Mutations in an antibody Fv against a Microvirus peptidase M15A domain protein

The target is the Peptidase M15A C-terminal domain-containing protein from Microvirus sp.

Target sequence: MLICFDTRIEGKTKFSEHFKAKEFACKDKTPIAFIDTHLIDLLEAIRNYYNSPVIINSAYRTYEWNKKVGGAEHSYHMKGMAADIYVKGVPCKNVALKASELLGKTGGVICYTNFVHVDIRTTERYRKGVL

Starting Fv, numbered sequentially along each chain: VH: QVQLQQSGAELARPGASVKLSCKASGYTFTDYYIQWLKQRPGQGLEWIGAILSLYNFPKFTQKFKDKATLTADKSSTTAYMQLSSLASEDSAVYYCARRGASIGRPEYWGQGTTLTVSS VL: QAVVTQESALTTSPGETVTLTCRSSTGAVTEDDYVNWVQEKPDHLFTGLIGGTTNRLPGVPARFSGSLIGDKAALIITGAQTEDEAIYFCALSNNMVLVFGGGTKLTVL

Folding the sequences together gives this model.
């Protein structure tokens, strides 16, 4: 389910046990943001598996912010379907492998040096970076 | 329509084991946790544990860690709870419930299974 | 381990606003406790009402709302109806582990 929210009003609202609405907002500080609850569910599964904080470096991106940070033209971040994350005290390779297992036959996982991109795309299975 | 159908009442003796089942239908079984709860008369609700149906790595309240074993069978869309070393305090109604991780997920409960442990 | 405390019973009338409370032995209840509210009707009929302290679950009537009031979590029923007669449980969450209160029996007369 896609959620549209205003961080000025709902920013402290917990969308799940470990994640507040403001954690999904665009880093350009645009107050209106979008997030899909299936992505939140994935992040909670990872959080519960490692029992360690999941840090969201980037989630929802506006078109302008996505362009500024060099994101893909059709980035799932602009759809509220992707997050760049790391887990405190857990190597990014391990996080990427667990995310890939949880997503199964679909979804995107890209393992970078210091973070992991995850997305909940339903049309394909995309894996990159030592996976 | 989402349904959680629990197995029928159980009568057991002290020291035995029992395996309770929770058959899920009407949704994608692997997308949700199944949690288990215990209710004794006058004792309220106790949370036992939960398992993500996709894989078998459960989470427990400490009290139940050595009492309960949780599993899930994706092919039959059925969750199981085994209770071991039964004692009189294990006599209760046990519920399974589908648990959403985020606010967009409705919660559904099974009808409960009554377990009686008697000597 | 936290002890979660609720009123044992409350009585209200149709159309009235009633507030049920939920407190913790370990201190003030906060947003980090991710409070859940569950309704039990006769014959063990359980319905989830509120998750994450304030978030009404899909299909739950708009008269139910959750909040923090002082050091407690609250379930507020605005304009109680006779069908709201039930037992209401709150639970605090820590890393998925729930600790339930004893439940509040609400009578609507």

All structures and binding effects described here are predicted by computation, and none has been measured.

Step 1. Heavy-chain I103→L is paired with light-chain Y34→F. I103, in CDR-H3, packs against target I3 and F15 and shares a backbone hydrogen bond with F15, while Y34, in CDR-L1, lies against target loop residues K14, S16 and E17. The binder bearing both mutations is predicted to fall far below the starting design, which remains the running best. No reliable binding arrangement emerges, and the altered branching and lost hydroxyl cannot be judged separately.

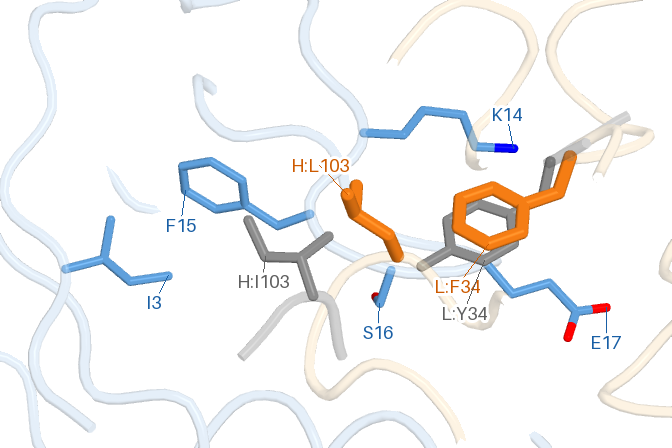
Heavy-chain I103→L and light-chain Y34→F with target I3 and K14 to E17, showing old side chains in gray, new ones in orange and target residues in blue. Here and below, any dashes link polar atoms that lie close in one sampled model; the discussion ignores those that don't recur across predictions.

Step 2. Heavy-chain S102→G alters a CDR-H3 serine that packs against I40 on a target helix and hydrogen-bonds to target D41 through both backbone and side chain. Predicted binding strength is far lower than for the running best. The variant cannot be placed with confidence, plausibly because glycine removes the hydroxyl and loosens the loop.

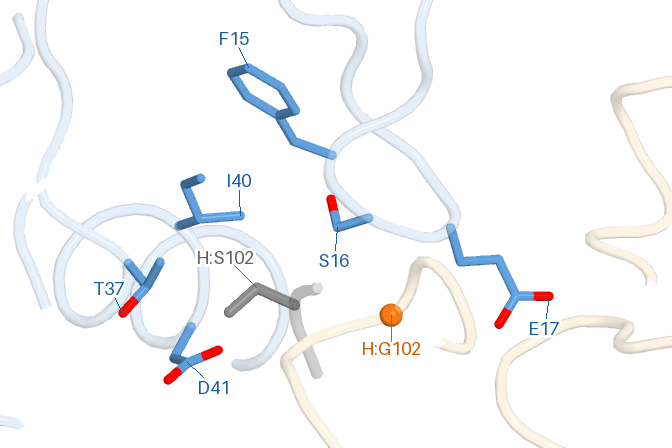
Heavy-chain S102→G with target F15 to E17, T37, I40 and D41.

Step 3. Heavy-chain I103→F puts a ring in place of the isoleucine that meets target I3 and F15. Modelled with the target, the variant is seemingly a much weaker binder. Its contacts are uncertain, but phenylalanine may be too bulky for this hydrophobic patch.

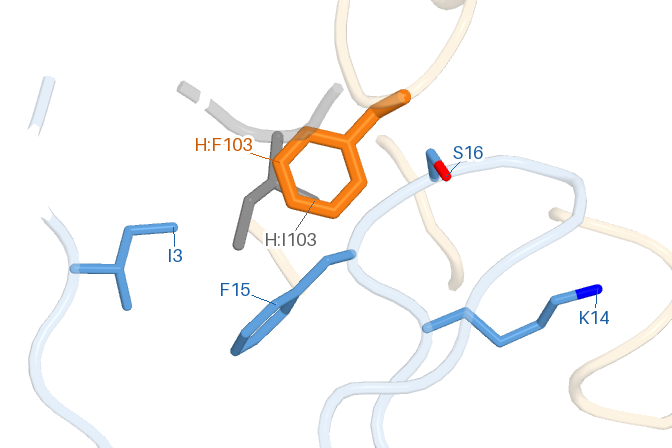
Heavy-chain I103→F, overlaid on the earlier design's pose, with target I3 and K14 to S16.

Step 4. Light-chain D32→L replaces a CDR-L1 aspartate that only grazes target K14 and K20. Binding is predicted to be severely impaired. No dependable complex results, and such slight contacts do not explain the loss, although a negative charge near two lysines may help at a distance.

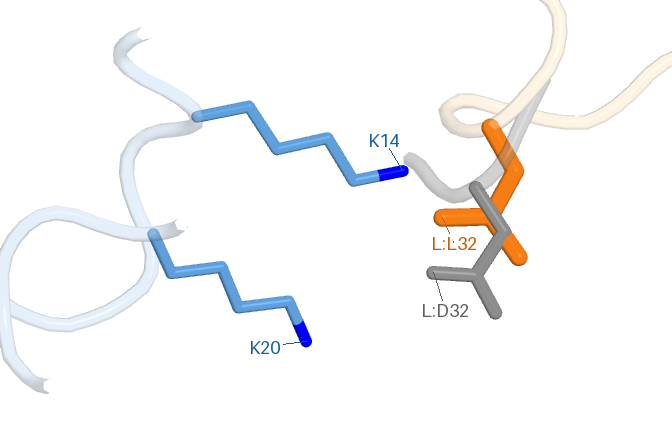
Light-chain D32→L with target K14 and K20.

Step 5. Heavy-chain Y55→L and F57→Y change two CDR-H2 aromatics, of which Y55 brushes target Y49 and F57 packs against it. The variant's affinity is estimated to be far lower than that of the running best. Its position on the target is unresolved, and the cause could be the ring lost at 55, the hydroxyl added at 57, or both.

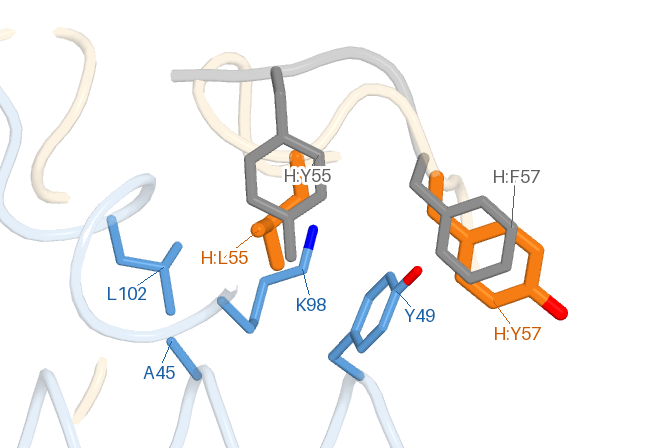
Heavy-chain Y55→L and F57→Y, overlaid on the earlier design's pose, with target A45, Y49, K98 and L102.

Step 6. Light-chain M96→R changes a CDR-L3 methionine that rests on target N48 and hydrogen-bonds through its backbone to target E17. In the prediction, this binder greatly underperforms the running best. Its placement is uncertain, though a positive charge may be costly to bury here, particularly near target R47.

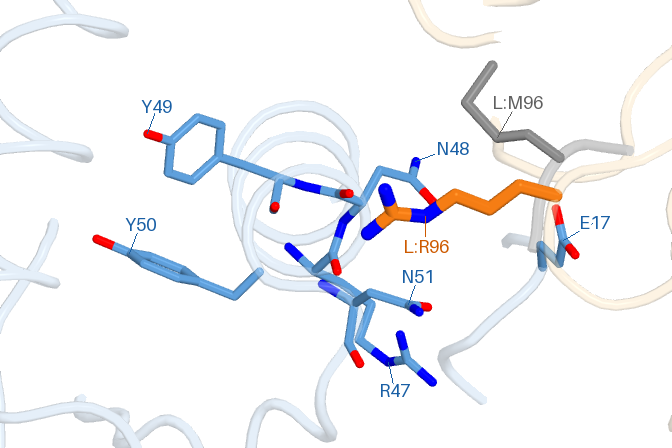
Light-chain M96→R, overlaid on the earlier design's pose, with target E17 and R47 to N51.

Step 7. Light-chain Y34→R exchanges the ring covering target K14, S16 and E17 for a flexible, charged side chain. Computed binding strength is far below that of the running best. The model offers no trustworthy contacts. Arginine could in principle pair with target E17, but it probably cannot replace the ring's packing.

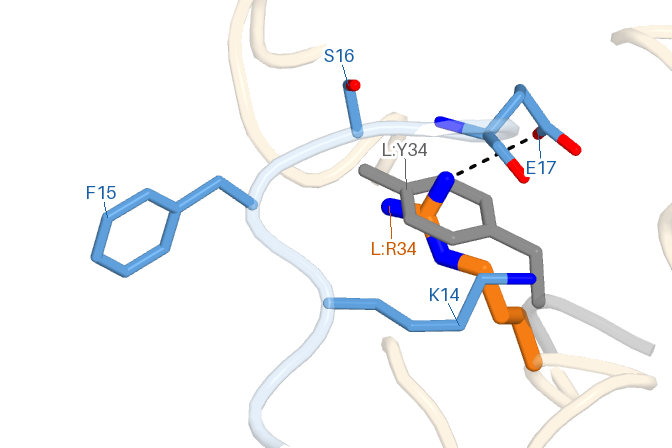
Light-chain Y34→R with target K14 to E17.

Step 8. Light-chain S93→I and N95→S both fall in CDR-L3. S93 hydrogen-bonds to target E17, while N95 bonds to target H18 and, through its backbone, to E17. The modelled variant appears to be a much weaker binder. It has no well-defined pose. Isoleucine cannot supply the hydroxyl's bond and serine may fall short of target H18, but neither effect is isolated.

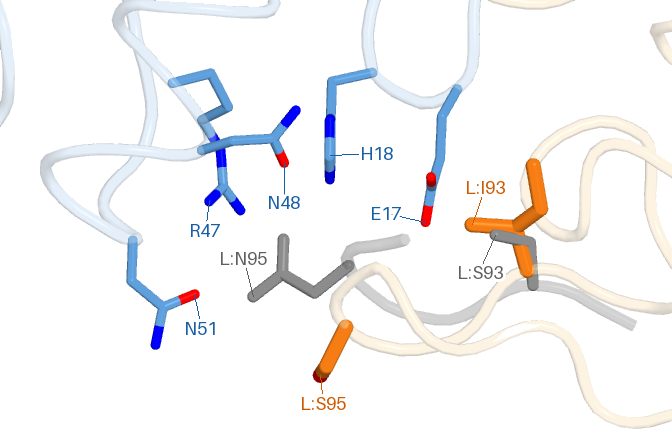
Light-chain S93→I and N95→S, overlaid on the earlier design's pose, with target E17, H18, R47, N48 and N51.

Step 9. Heavy-chain L54→I moves the branch point of a CDR-H2 side chain that packs against L102 in a target helix. Predicted binding is improved, and the variant becomes the running best. Isoleucine touches the same target leucine, so the contacts do not explain the gain, though its shape may fit better or steady the loop.

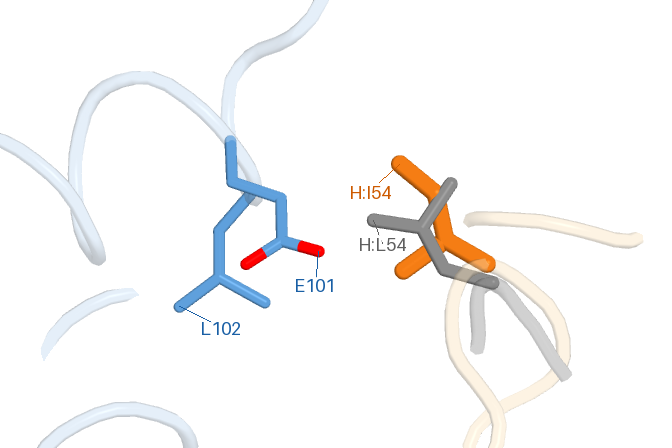
Heavy-chain L54→I with target E101 and L102.

Step 10. Heavy-chain S102→P accompanies light-chain N95→E. The serine meets target I40 and bonds twice to D41, and the asparagine bonds to target E17 and H18. Estimated affinity is far lower than that of the running best. No convincing complex is found. Proline lacks both the hydroxyl and the backbone NH, and glutamate may repel target E17, so either mutation could be responsible.

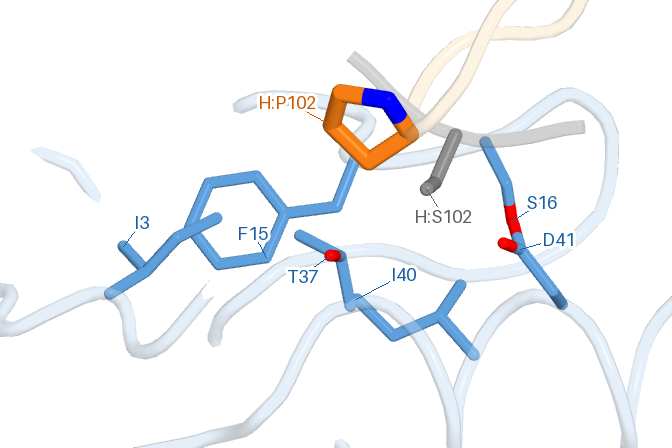
Heavy-chain S102→P, overlaid on the earlier design's pose, with target I3, F15, S16, T37, I40 and D41.

Step 11. Light-chain Y34→H places a smaller, more polar ring where tyrosine meets target K14, S16 and E17. This binder is predicted to underperform the running best by a wide margin. Its contacts cannot be assigned, but histidine may cover too little of the target loop.

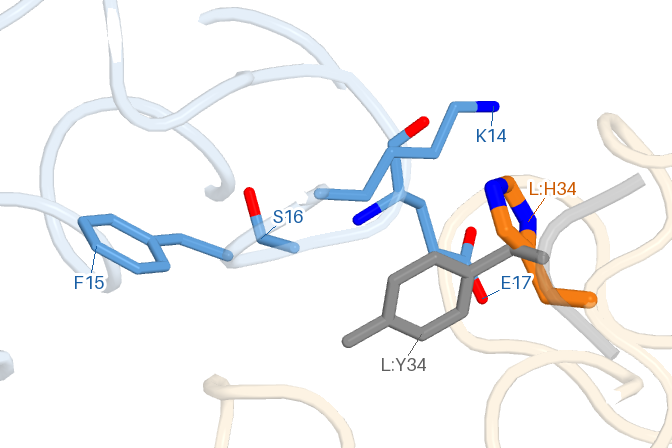
Light-chain Y34→H with target K14 to E17.

Step 12. Heavy-chain Y55→W enlarges a ring that, in the running best, packs against target Y49 and L102. Computed binding strength is higher, and the mutation is carried forward. Tryptophan keeps both contacts, adds target A45 and K98, and hydrogen-bonds to target E101. The indole probably spans this helical surface more fully while offering its NH to the glutamate.

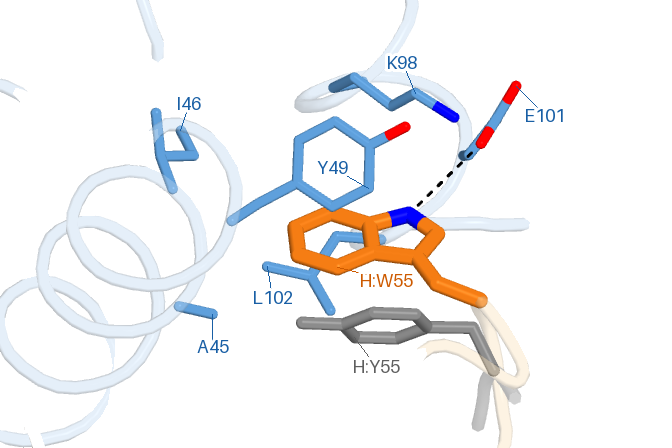
Heavy-chain Y55→W with target A45, I46, Y49, K98, E101 and L102.

Step 13. Heavy-chain D31→E is combined with light-chain N95→H. D31, in CDR-H1, has no persistent target contact, whereas N95 hydrogen-bonds to target E17 and H18. Modelled in complex, the variant is seemingly a stronger binder, and both mutations are kept. The glutamate also lacks a steady contact, and the histidine preserves both bonds. Elsewhere, heavy-chain K59 gains a hydrogen bond to the backbone of target N48, and light-chain S93 now packs against target E17. This suggests a small settling of the interface, which cannot be credited to either mutation alone.

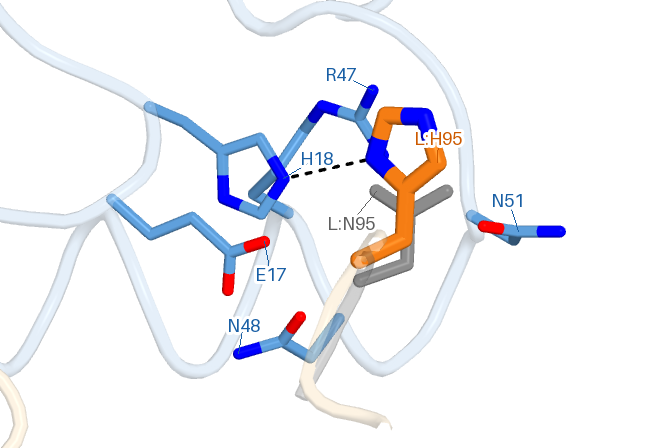
Light-chain N95→H with target E17, H18, R47, N48 and N51.

Step 14. Heavy-chain W55→Y is paired with light-chain Y34→W. W55 by now contacts target A45, I46, Y49, K98, E101 and L102, and Y34 covers target K14, S16 and E17. Predicted binding is impaired, so the running best stands. Heavy-chain Y55 retains only target Y49 and L102. Light-chain W34 adds target F15 to the existing contacts, while light-chain S93 loses its packing against E17. Given step 12, the reversion probably contributes to the decline, but the effect of W34 alone is unknown.

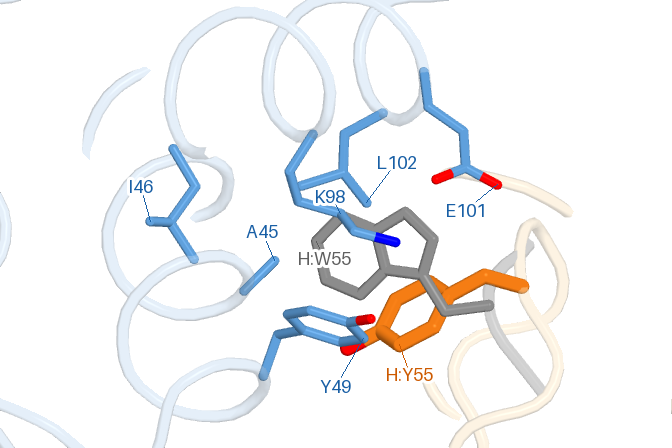
Heavy-chain W55→Y with target A45, I46, Y49, K98, E101 and L102.

Step 15. Heavy-chain L52→Y comes with light-chain S93→G. L52, in CDR-H2, makes only glancing contact with target A45 and L102, and S93 both bonds to and packs against target E17. Affinity is estimated to be far below that of the running best. The binding geometry is unclear, and crowding by the tyrosine and loss of the serine hydroxyl are both plausible causes.

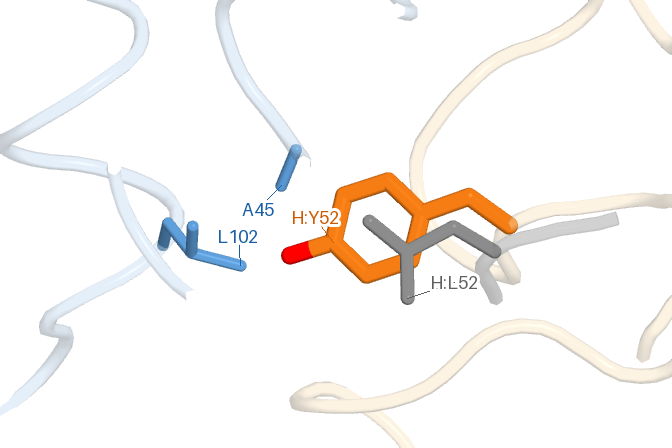
Heavy-chain L52→Y, overlaid on the earlier design's pose, with target A45 and L102.

Step 16. Heavy-chain I103→F recurs in the running best, where isoleucine still meets target I3 and F15. The binder bearing it is predicted to perform far worse. As in step 3, no reliable pose emerges, suggesting a local misfit that gains elsewhere do not offset.

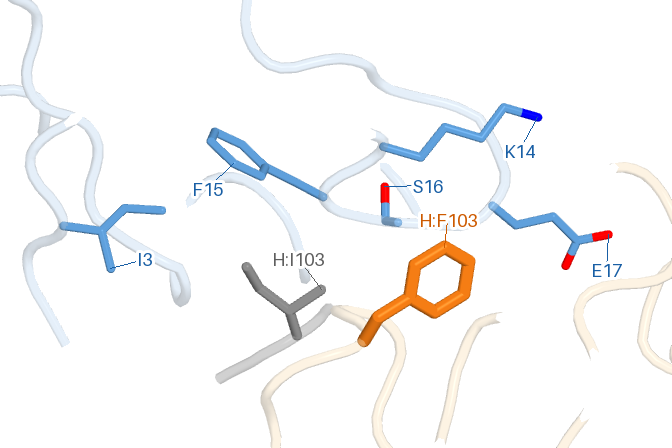
Heavy-chain I103→F with target I3 and K14 to E17.

The overall best is the design from step 13, carrying heavy-chain D31→E, L54→I and Y55→W and light-chain N95→H. Its interface is modelled with confidence, and it is predicted to bind far better than the starting design.

Final sequence: VH: QVQLQQSGAELARPGASVKLSCKASGYTFTEYYIQWLKQRPGQGLEWIGAILSIWNFPKFTQKFKDKATLTADKSSTTAYMQLSSLASEDSAVYYCARRGASIGRPEYWGQGTTLTVSS VL: QAVVTQESALTTSPGETVTLTCRSSTGAVTEDDYVNWVQEKPDHLFTGLIGGTTNRLPGVPARFSGSLIGDKAALIITGAQTEDEAIYFCALSNHMVLVFGGGTKLTVL

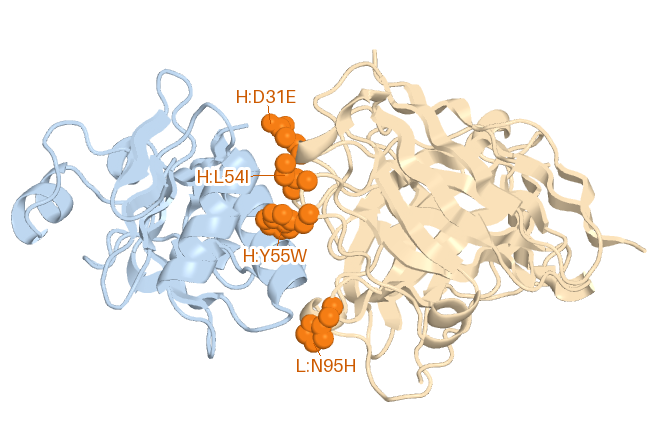
The whole final complex, with the target in pale blue, the binder in pale orange and the side chains that differ from the start as orange spheres.

On the target's helices, the predictions favor broad hydrophobic contact from heavy-chain CDR-H2, with isoleucine at 54, tryptophan at 55 reaching from target A45 and Y49 to E101 and L102, and F57 against target Y49. In heavy-chain CDR-H3, they favor a small hydrogen-bonding serine at 102 for target D41, which also forms a salt bridge with heavy-chain R105, and isoleucine at 103 against target I3 and F15.

Along the target loop from K14 to H18, the predictions favor a light chain with an acidic residue at 32, which forms a salt bridge with target K14 in the final model, and a large aromatic at 34, where tyrosine is best supported. Light-chain S93 and H95 supply hydrogen bonds to target E17 and H18, and the uncharged light-chain M96 covers target N48.

The predictions argue against glycine at heavy-chain 102, phenylalanine at heavy-chain 103, leucine at light-chain 32, arginine or histidine at light-chain 34, and arginine at light-chain 96. Mutations that lose only in pairs warrant caution, but their individual effects remain unresolved.